# Mutating a minibinder against a BrnT family toxin

The target is a bacterial BrnT family toxin.

Target sequence: MHVQRFEWDSRNTEHIGRHAVEPVDAEAVCRSQRSVVVRGREGRYLVYGQTPEGRYLFTVLHAYGGGVVRVITSRDMSDSERQFYQRRG

Starting binder: QFLLEETPFDGLTPEKAKKIVAEYRKAVNARFDELIAKASGKKAKELKAEQKNLNADLDYALKPFLEADYDDDDDTGYDTFVAVIYDIHEILYQ

Here is the predicted structure of the unmutated complex.
Amino acid sequence: MHVQRFEWDSRNTEHIGRHAVEPVDAEAVCRSQRSVVVRGREGRYLVYGQTPEGRYLFTVLHAYGGGVVRVITSRDMSDSERQFYQRRG
Amino acid sequence: QFLLEETPFDGLTPEKAKKIVAEYRKAVNARFDELIAKASGKKAKELKAEQKNLNADLDYALKPFLEADYDDDDDTGYDTFVAVIYDIHEILYQ
């Protein structure tokens, strides 16, 4: 998946902050070619990946088109999410 | 053909999710049993591993509907189910 631009505002920044995730971490995972991306409900994508530091993040995006996305949530993977990621890697 | 087109992001019950997973599990196993029977050596081992992984993916898709304390931030359990089922559907029917 190729992302041209992330839309950030106080709402989604504060939301992922509850999970101790910074925008830079979510962006790194979404841009990584090593991440696993699957399509959810219309317009949503689920991204399973690791930050450069090795942290396992589960990130959900909404895609507006033209490579513009909004991070809906980003948090540490659960055990089952990590297992799914490892099966696909 | 997409089985979930008739059930938008609302109304997916645990009972319905279980039924859908059972149908896809049956289809996966029937397809891969056939492919494995026609394969040998390394190819047969790769197919068996893929079959095992797809069955594990189906188990994963169902977990949000079976676990009372699953962390479902922004209803992402529904997205997970749909994503896995779409992916397996593409593998079977593409």

Every structure and binding outcome described here comes from prediction, not measurement.

## The binder's loop and its flanking helices

The first step puts glycine in place of the binder's Asp75, a loop residue that meets target Arg41 through a salt bridge and a backbone hydrogen bond. Predicted engagement falls far below that of the parent, meaning the best design so far, and no reliable bound structure emerges. Glycine removes the charge and probably loosens the loop as well.

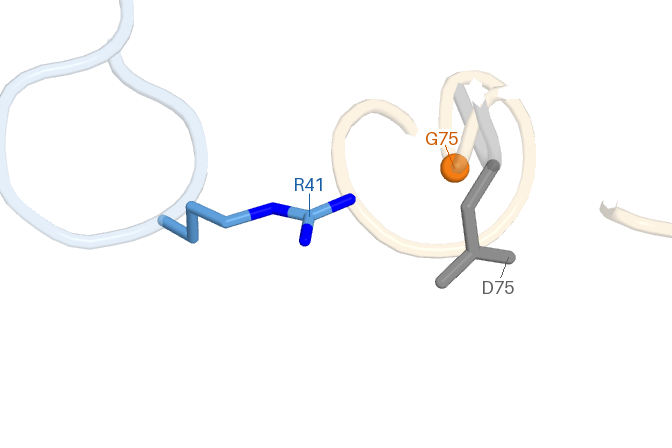
Glycine in place of Asp75, overlaid on the parent's pose near target Arg41, with the old side chain gray, the new residue orange and target residues blue. Here and below, any dashes link polar atoms that lie close in one sampled model; the discussion ignores those that don't recur across predictions.

Next comes tryptophan in place of Tyr70, a loop residue that only grazes target Arg75. The model says this greatly weakens the interface, leaving the binder's position uncertain. So slight a contact does not explain the loss, though the tyrosine may help shape the loop.

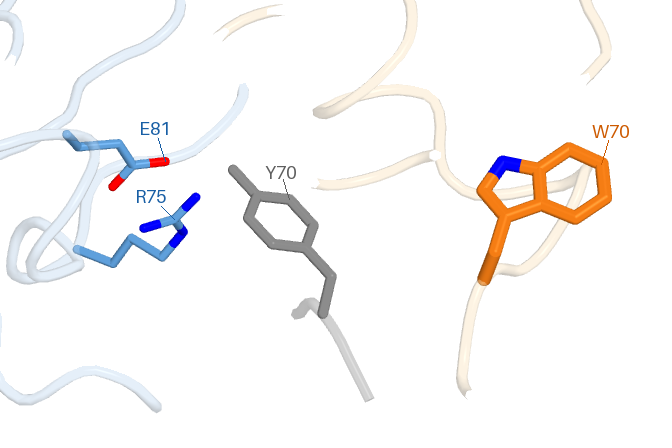
Tryptophan in place of Tyr70, overlaid on the parent's pose near target Arg75 and Glu81.

On the binder's second helix, methionine goes in place of Tyr60, which hydrogen-bonds to target Tyr48 and rests against target Ser80, Glu81 and Phe84. In the modelled complex, this variant binds far less favorably than the parent and has no dependable placement. Methionine offers neither a ring nor a hydroxyl, and either could matter.

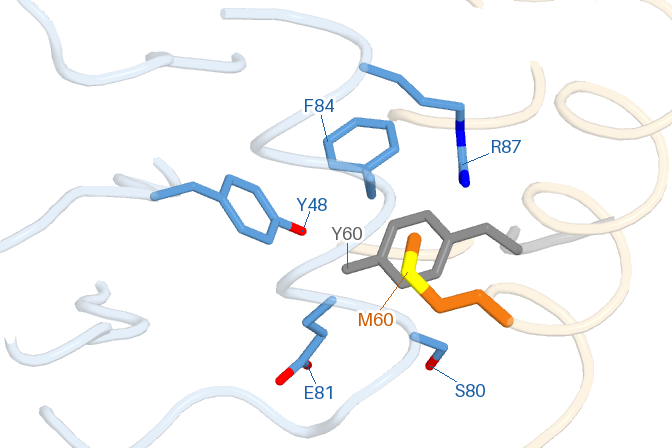
Methionine in place of Tyr60, with target Tyr48, Ser80, Glu81 and Phe84.

On the third helix, alanine goes in place of Thr76, which lies against target Phe58. Where this mutation is made, predicted affinity drops steeply, and the model cannot settle on a complex. Alanine is probably too short to cover the aromatic ring.

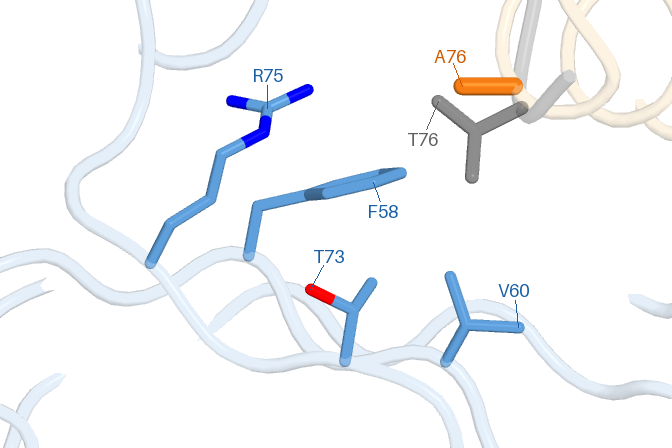
Alanine in place of Thr76, overlaid on the parent's pose near target Phe58 and Val60.

Back in the loop, asparagine goes in place of Asp74, a hydrogen-bond partner of target His15. The prediction is a large regression from the parent, with no trustworthy contacts to inspect. Because the two side chains are nearly the same size, the likely cause is the lost charge or the exchange of an acceptor for a donor.

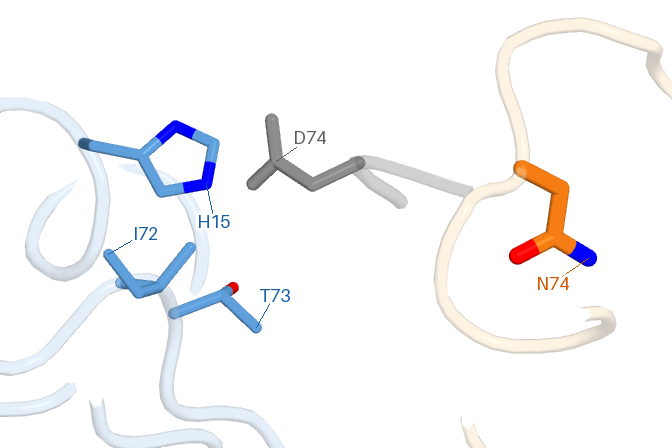
Asparagine in place of Asp74, overlaid on the parent's pose near target His15, Ile72 and Thr73.

Next door, glutamate goes in place of Asp73, which hydrogen-bonds to target His19. Predicted engagement improves, and this variant becomes the parent. Glu73 keeps the same bond, so its partner alone does not explain the gain. The extra methylene may let the acid reach the histidine with less strain on the loop.

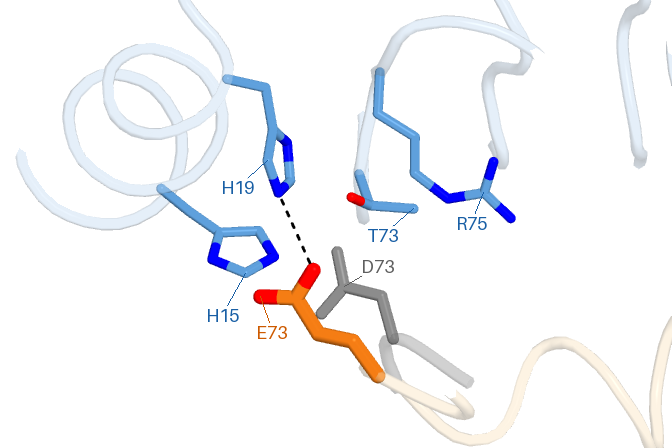
Glutamate in place of Asp73, with target His15 and His19.

## Around the target's aromatic residues

With Glu73 carried forward, leucine goes in place of Tyr60, which in this parent both bonds to and presses against target Tyr48, besides touching target Ser80, Glu81 and Phe84. The model says the interface is much weaker and gives no convincing arrangement. Hydrophobic bulk alone seems insufficient here.

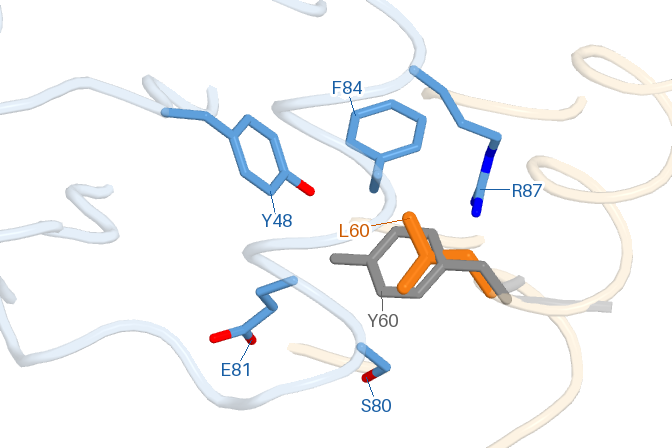
Leucine in place of Tyr60, overlaid on the parent's pose near target Tyr48 and Phe84.

The following step puts valine in place of Thr76, against target Phe58. In the computed complex, it binds about as favorably as the parent, which is retained. Valine keeps that contact, while binder Glu73 gains a hydrogen bond to target His15 and binder Asp74 meets target Ile72. Taken with the alanine result, this suggests that threonine's branched shape matters more than its hydroxyl.

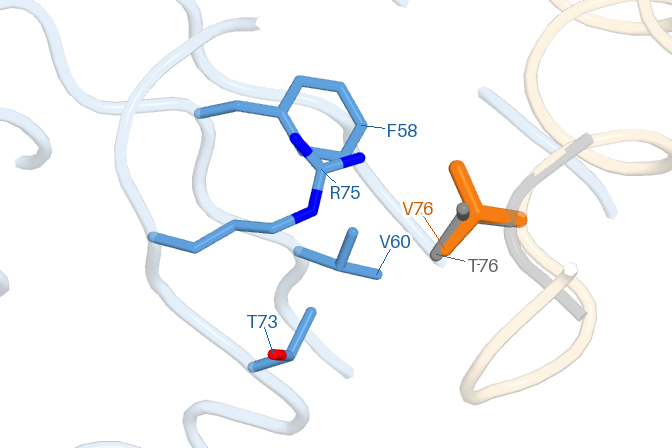
Valine in place of Thr76, with target Phe58 and Val60.

Valine is also tried in place of Tyr60, the ring that spans target Tyr48, Ser80, Glu81 and Phe84. With this mutation, predicted affinity falls sharply and the binding geometry is unresolved. A short, branched side chain probably cannot reach across this patch.

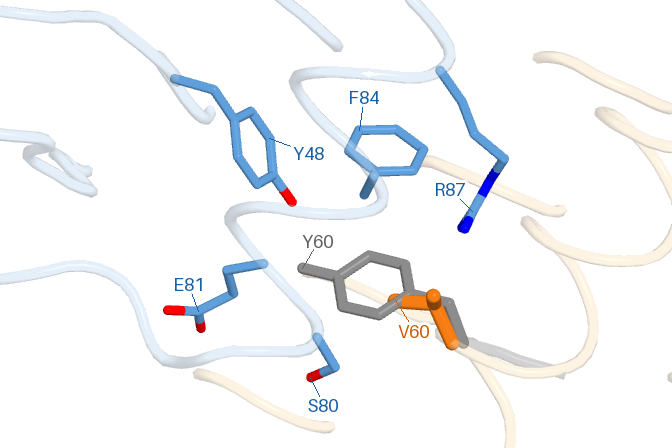
Valine in place of Tyr60, overlaid on the parent's pose near target Tyr48 and Phe84.

Glutamine in place of Tyr60 offers a polar amide where the hydroxyl bonded to target Tyr48. The computed result is a major step back, again without a credible complex. Hydrogen-bonding ability alone apparently cannot replace a rigid ring that both covers the surface and positions a hydroxyl.

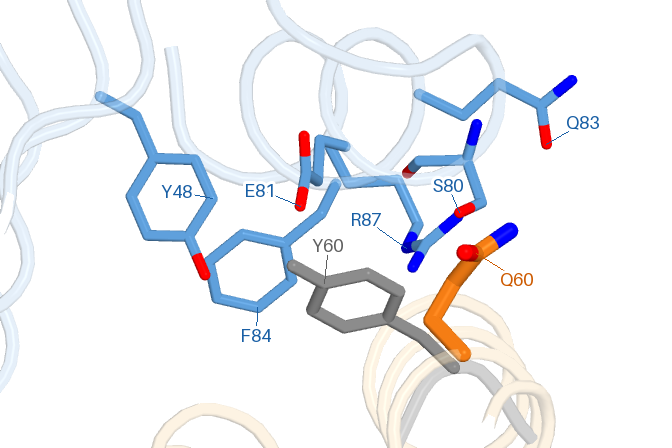
Glutamine in place of Tyr60, overlaid on the parent's pose near target Tyr48, Glu81 and Phe84.

## The target's histidines and strands

Histidine now goes in place of Glu73, the loop's link to target His19. Predicted engagement is greatly reduced, and the binder cannot be placed with confidence. Both aspartate and glutamate support the bond, so this position probably favors a carboxylate over a mostly neutral ring.

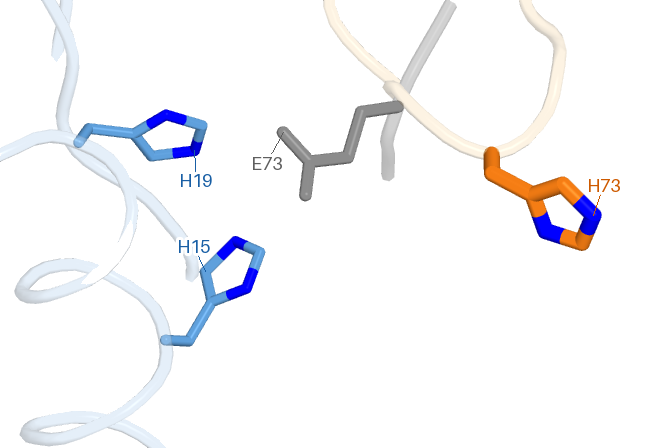
Histidine in place of Glu73, with target His15 and His19.

On the third helix, tryptophan goes in place of Asp79. The aspartate forms salt bridges with target Arg41 and Arg44, hydrogen-bonds to the backbone of that same Arg41, and touches both it and target Leu46. The model says the interface weakens severely, with no clear docking. The large indole may crowd this site while removing its polar contacts.

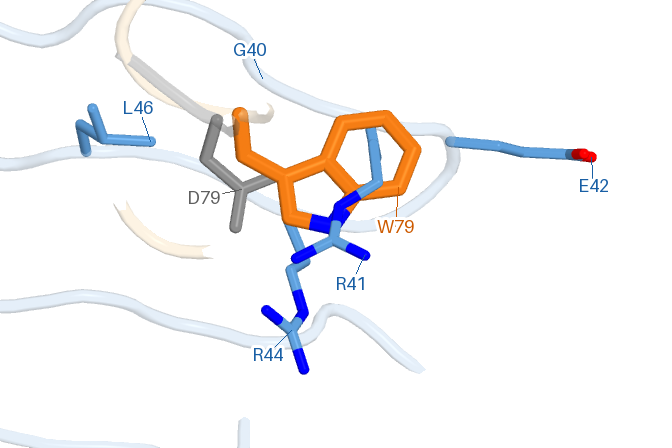
Tryptophan in place of Asp79, overlaid on the parent's pose near target Arg41, Arg44 and Leu46.

One residue along, isoleucine goes in place of Thr80, which just brushes target Leu46, Tyr48 and Phe58. In the modelled complex, the variant binds about as well as the parent and is not carried forward. Isoleucine makes fuller contact with target Leu46 and Phe58, so there seems to be room here, but little reward for filling it.

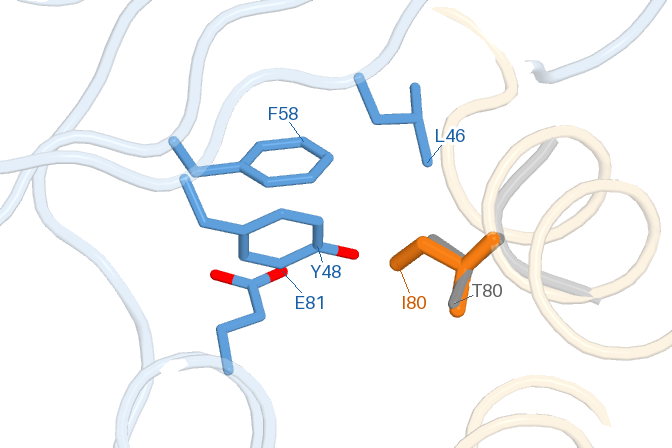
Isoleucine in place of Thr80, with target Leu46, Tyr48 and Phe58.

In the loop, lysine goes in place of Asp74, which in this parent touches and hydrogen-bonds to both His15 and Thr73 of the target. With this mutation, predicted affinity plunges and no reliable structure remains. Lysine is longer and oppositely charged, and together with the asparagine result this points to a need for the carboxylate.

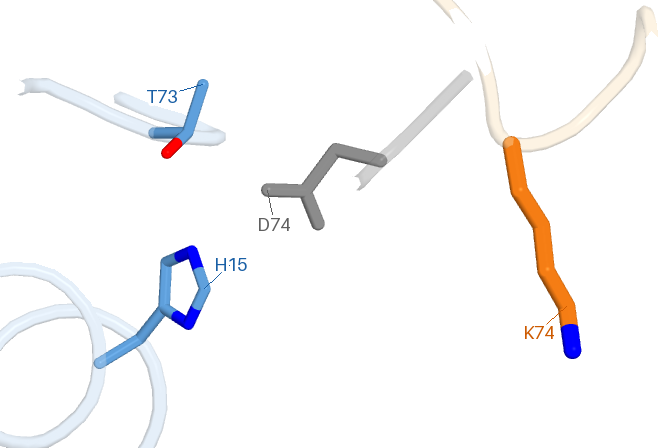
Lysine in place of Asp74, with target His15 and Thr73.

## Along the target strand from Val38 to Arg41

Threonine goes in place of Ala83, whose methyl group projects from the third helix onto target Val38. This is a large predicted regression, and the bound arrangement becomes uncertain. The helix probably lies too close to the strand for a branched side chain, and threonine is also less suited to helices than alanine.

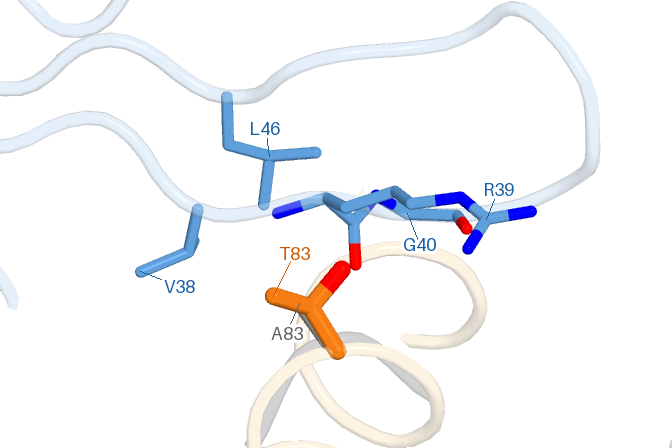
Threonine in place of Ala83, overlaid on the parent's pose near target Val38 and Leu46.

A turn farther on, arginine goes in place of Tyr86, which only skims target Arg39 and Gly40. Predicted engagement improves, making this variant the parent. Arg86 hydrogen-bonds to the backbone of both residues and lies against target Arg39. Binder Asp74 also gains contact with target Ile72, and binder Asp79 with target Gly40. The new backbone bonds plausibly outweigh the repulsion between the neighboring arginines.

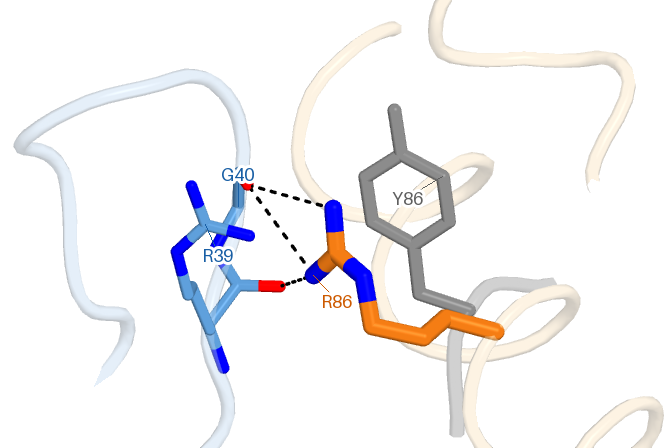
Arginine in place of Tyr86, with target Arg39 and Gly40.

In this parent, glutamine goes in place of Asp79, which pairs with target Arg41 and Arg44, bonds to the former's backbone, and touches target Gly40, Arg41 and Leu46. The model says the interface is about as strong as before, so the parent stays.

Gln79 gives up the salt bridges but keeps the backbone bond and touches both arginines. Target Arg41 gains a salt bridge, a hydrogen bond and a packing contact from binder Asp10, Tyr78 and Val82, respectively. Meanwhile the binder's loop loses contacts with target His15, Arg41 and Arg44. Set beside tryptophan, this suggests that fit and the backbone bond matter more than charge, although the rearranged contacts may compensate.

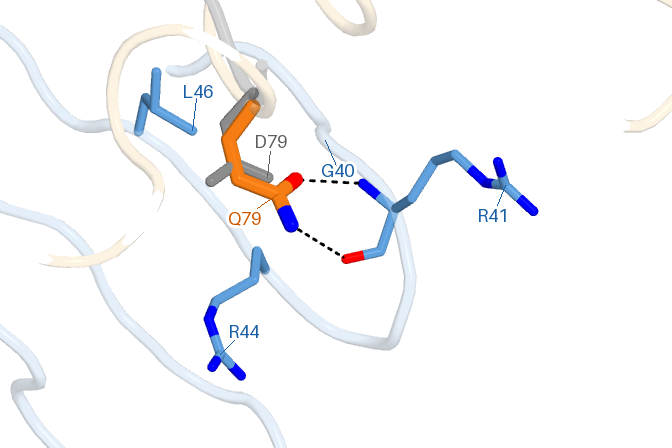
Glutamine in place of Asp79, with target Gly40, Arg41, Arg44 and Leu46.

## The whole interface

The best design carries glutamate in place of Asp73 and arginine in place of Tyr86, and is predicted to bind far better than the starting binder, with a confidently modelled interface.

Final binder: QFLLEETPFDGLTPEKAKKIVAEYRKAVNARFDELIAKASGKKAKELKAEQKNLNADLDYALKPFLEADYDDEDDTGYDTFVAVIRDIHEILYQ

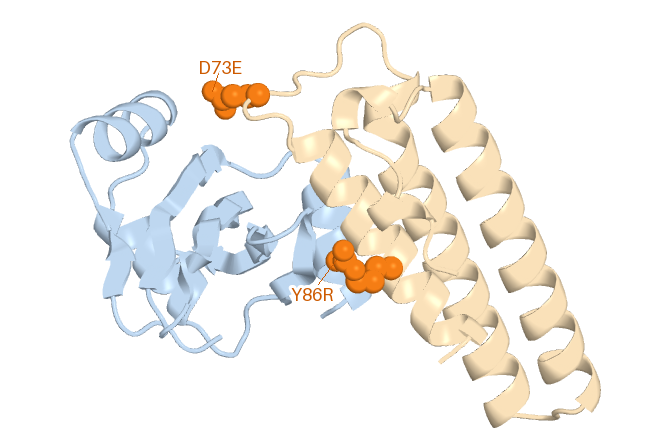
The final complex, with the target pale blue, the binder pale orange and the mutated side chains, Glu73 and Arg86, as orange spheres.

The predictions favor an acidic binder loop facing target His15 and His19, with glutamate at 73 and aspartate at 74. They disfavor histidine at 73, asparagine or lysine at 74, glycine in place of Asp75 and tryptophan in place of Tyr70.

On the second helix, they favor tyrosine at 60 against target Tyr48 and Phe84, over every nonaromatic replacement tried. Binder Asp57 and Asp87 also form modelled salt bridges with target Arg88, though no step tests their importance.

Along the third helix, the predictions favor branched threonine or valine at 76, a backbone-bonding aspartate or glutamine at 79, a small alanine at 83, and arginine at 86 to reach the target strand's backbone. Position 80 accepts threonine or isoleucine. They argue against shrinking position 76 to alanine, placing a bulky ring at 79 or adding a branch at 83.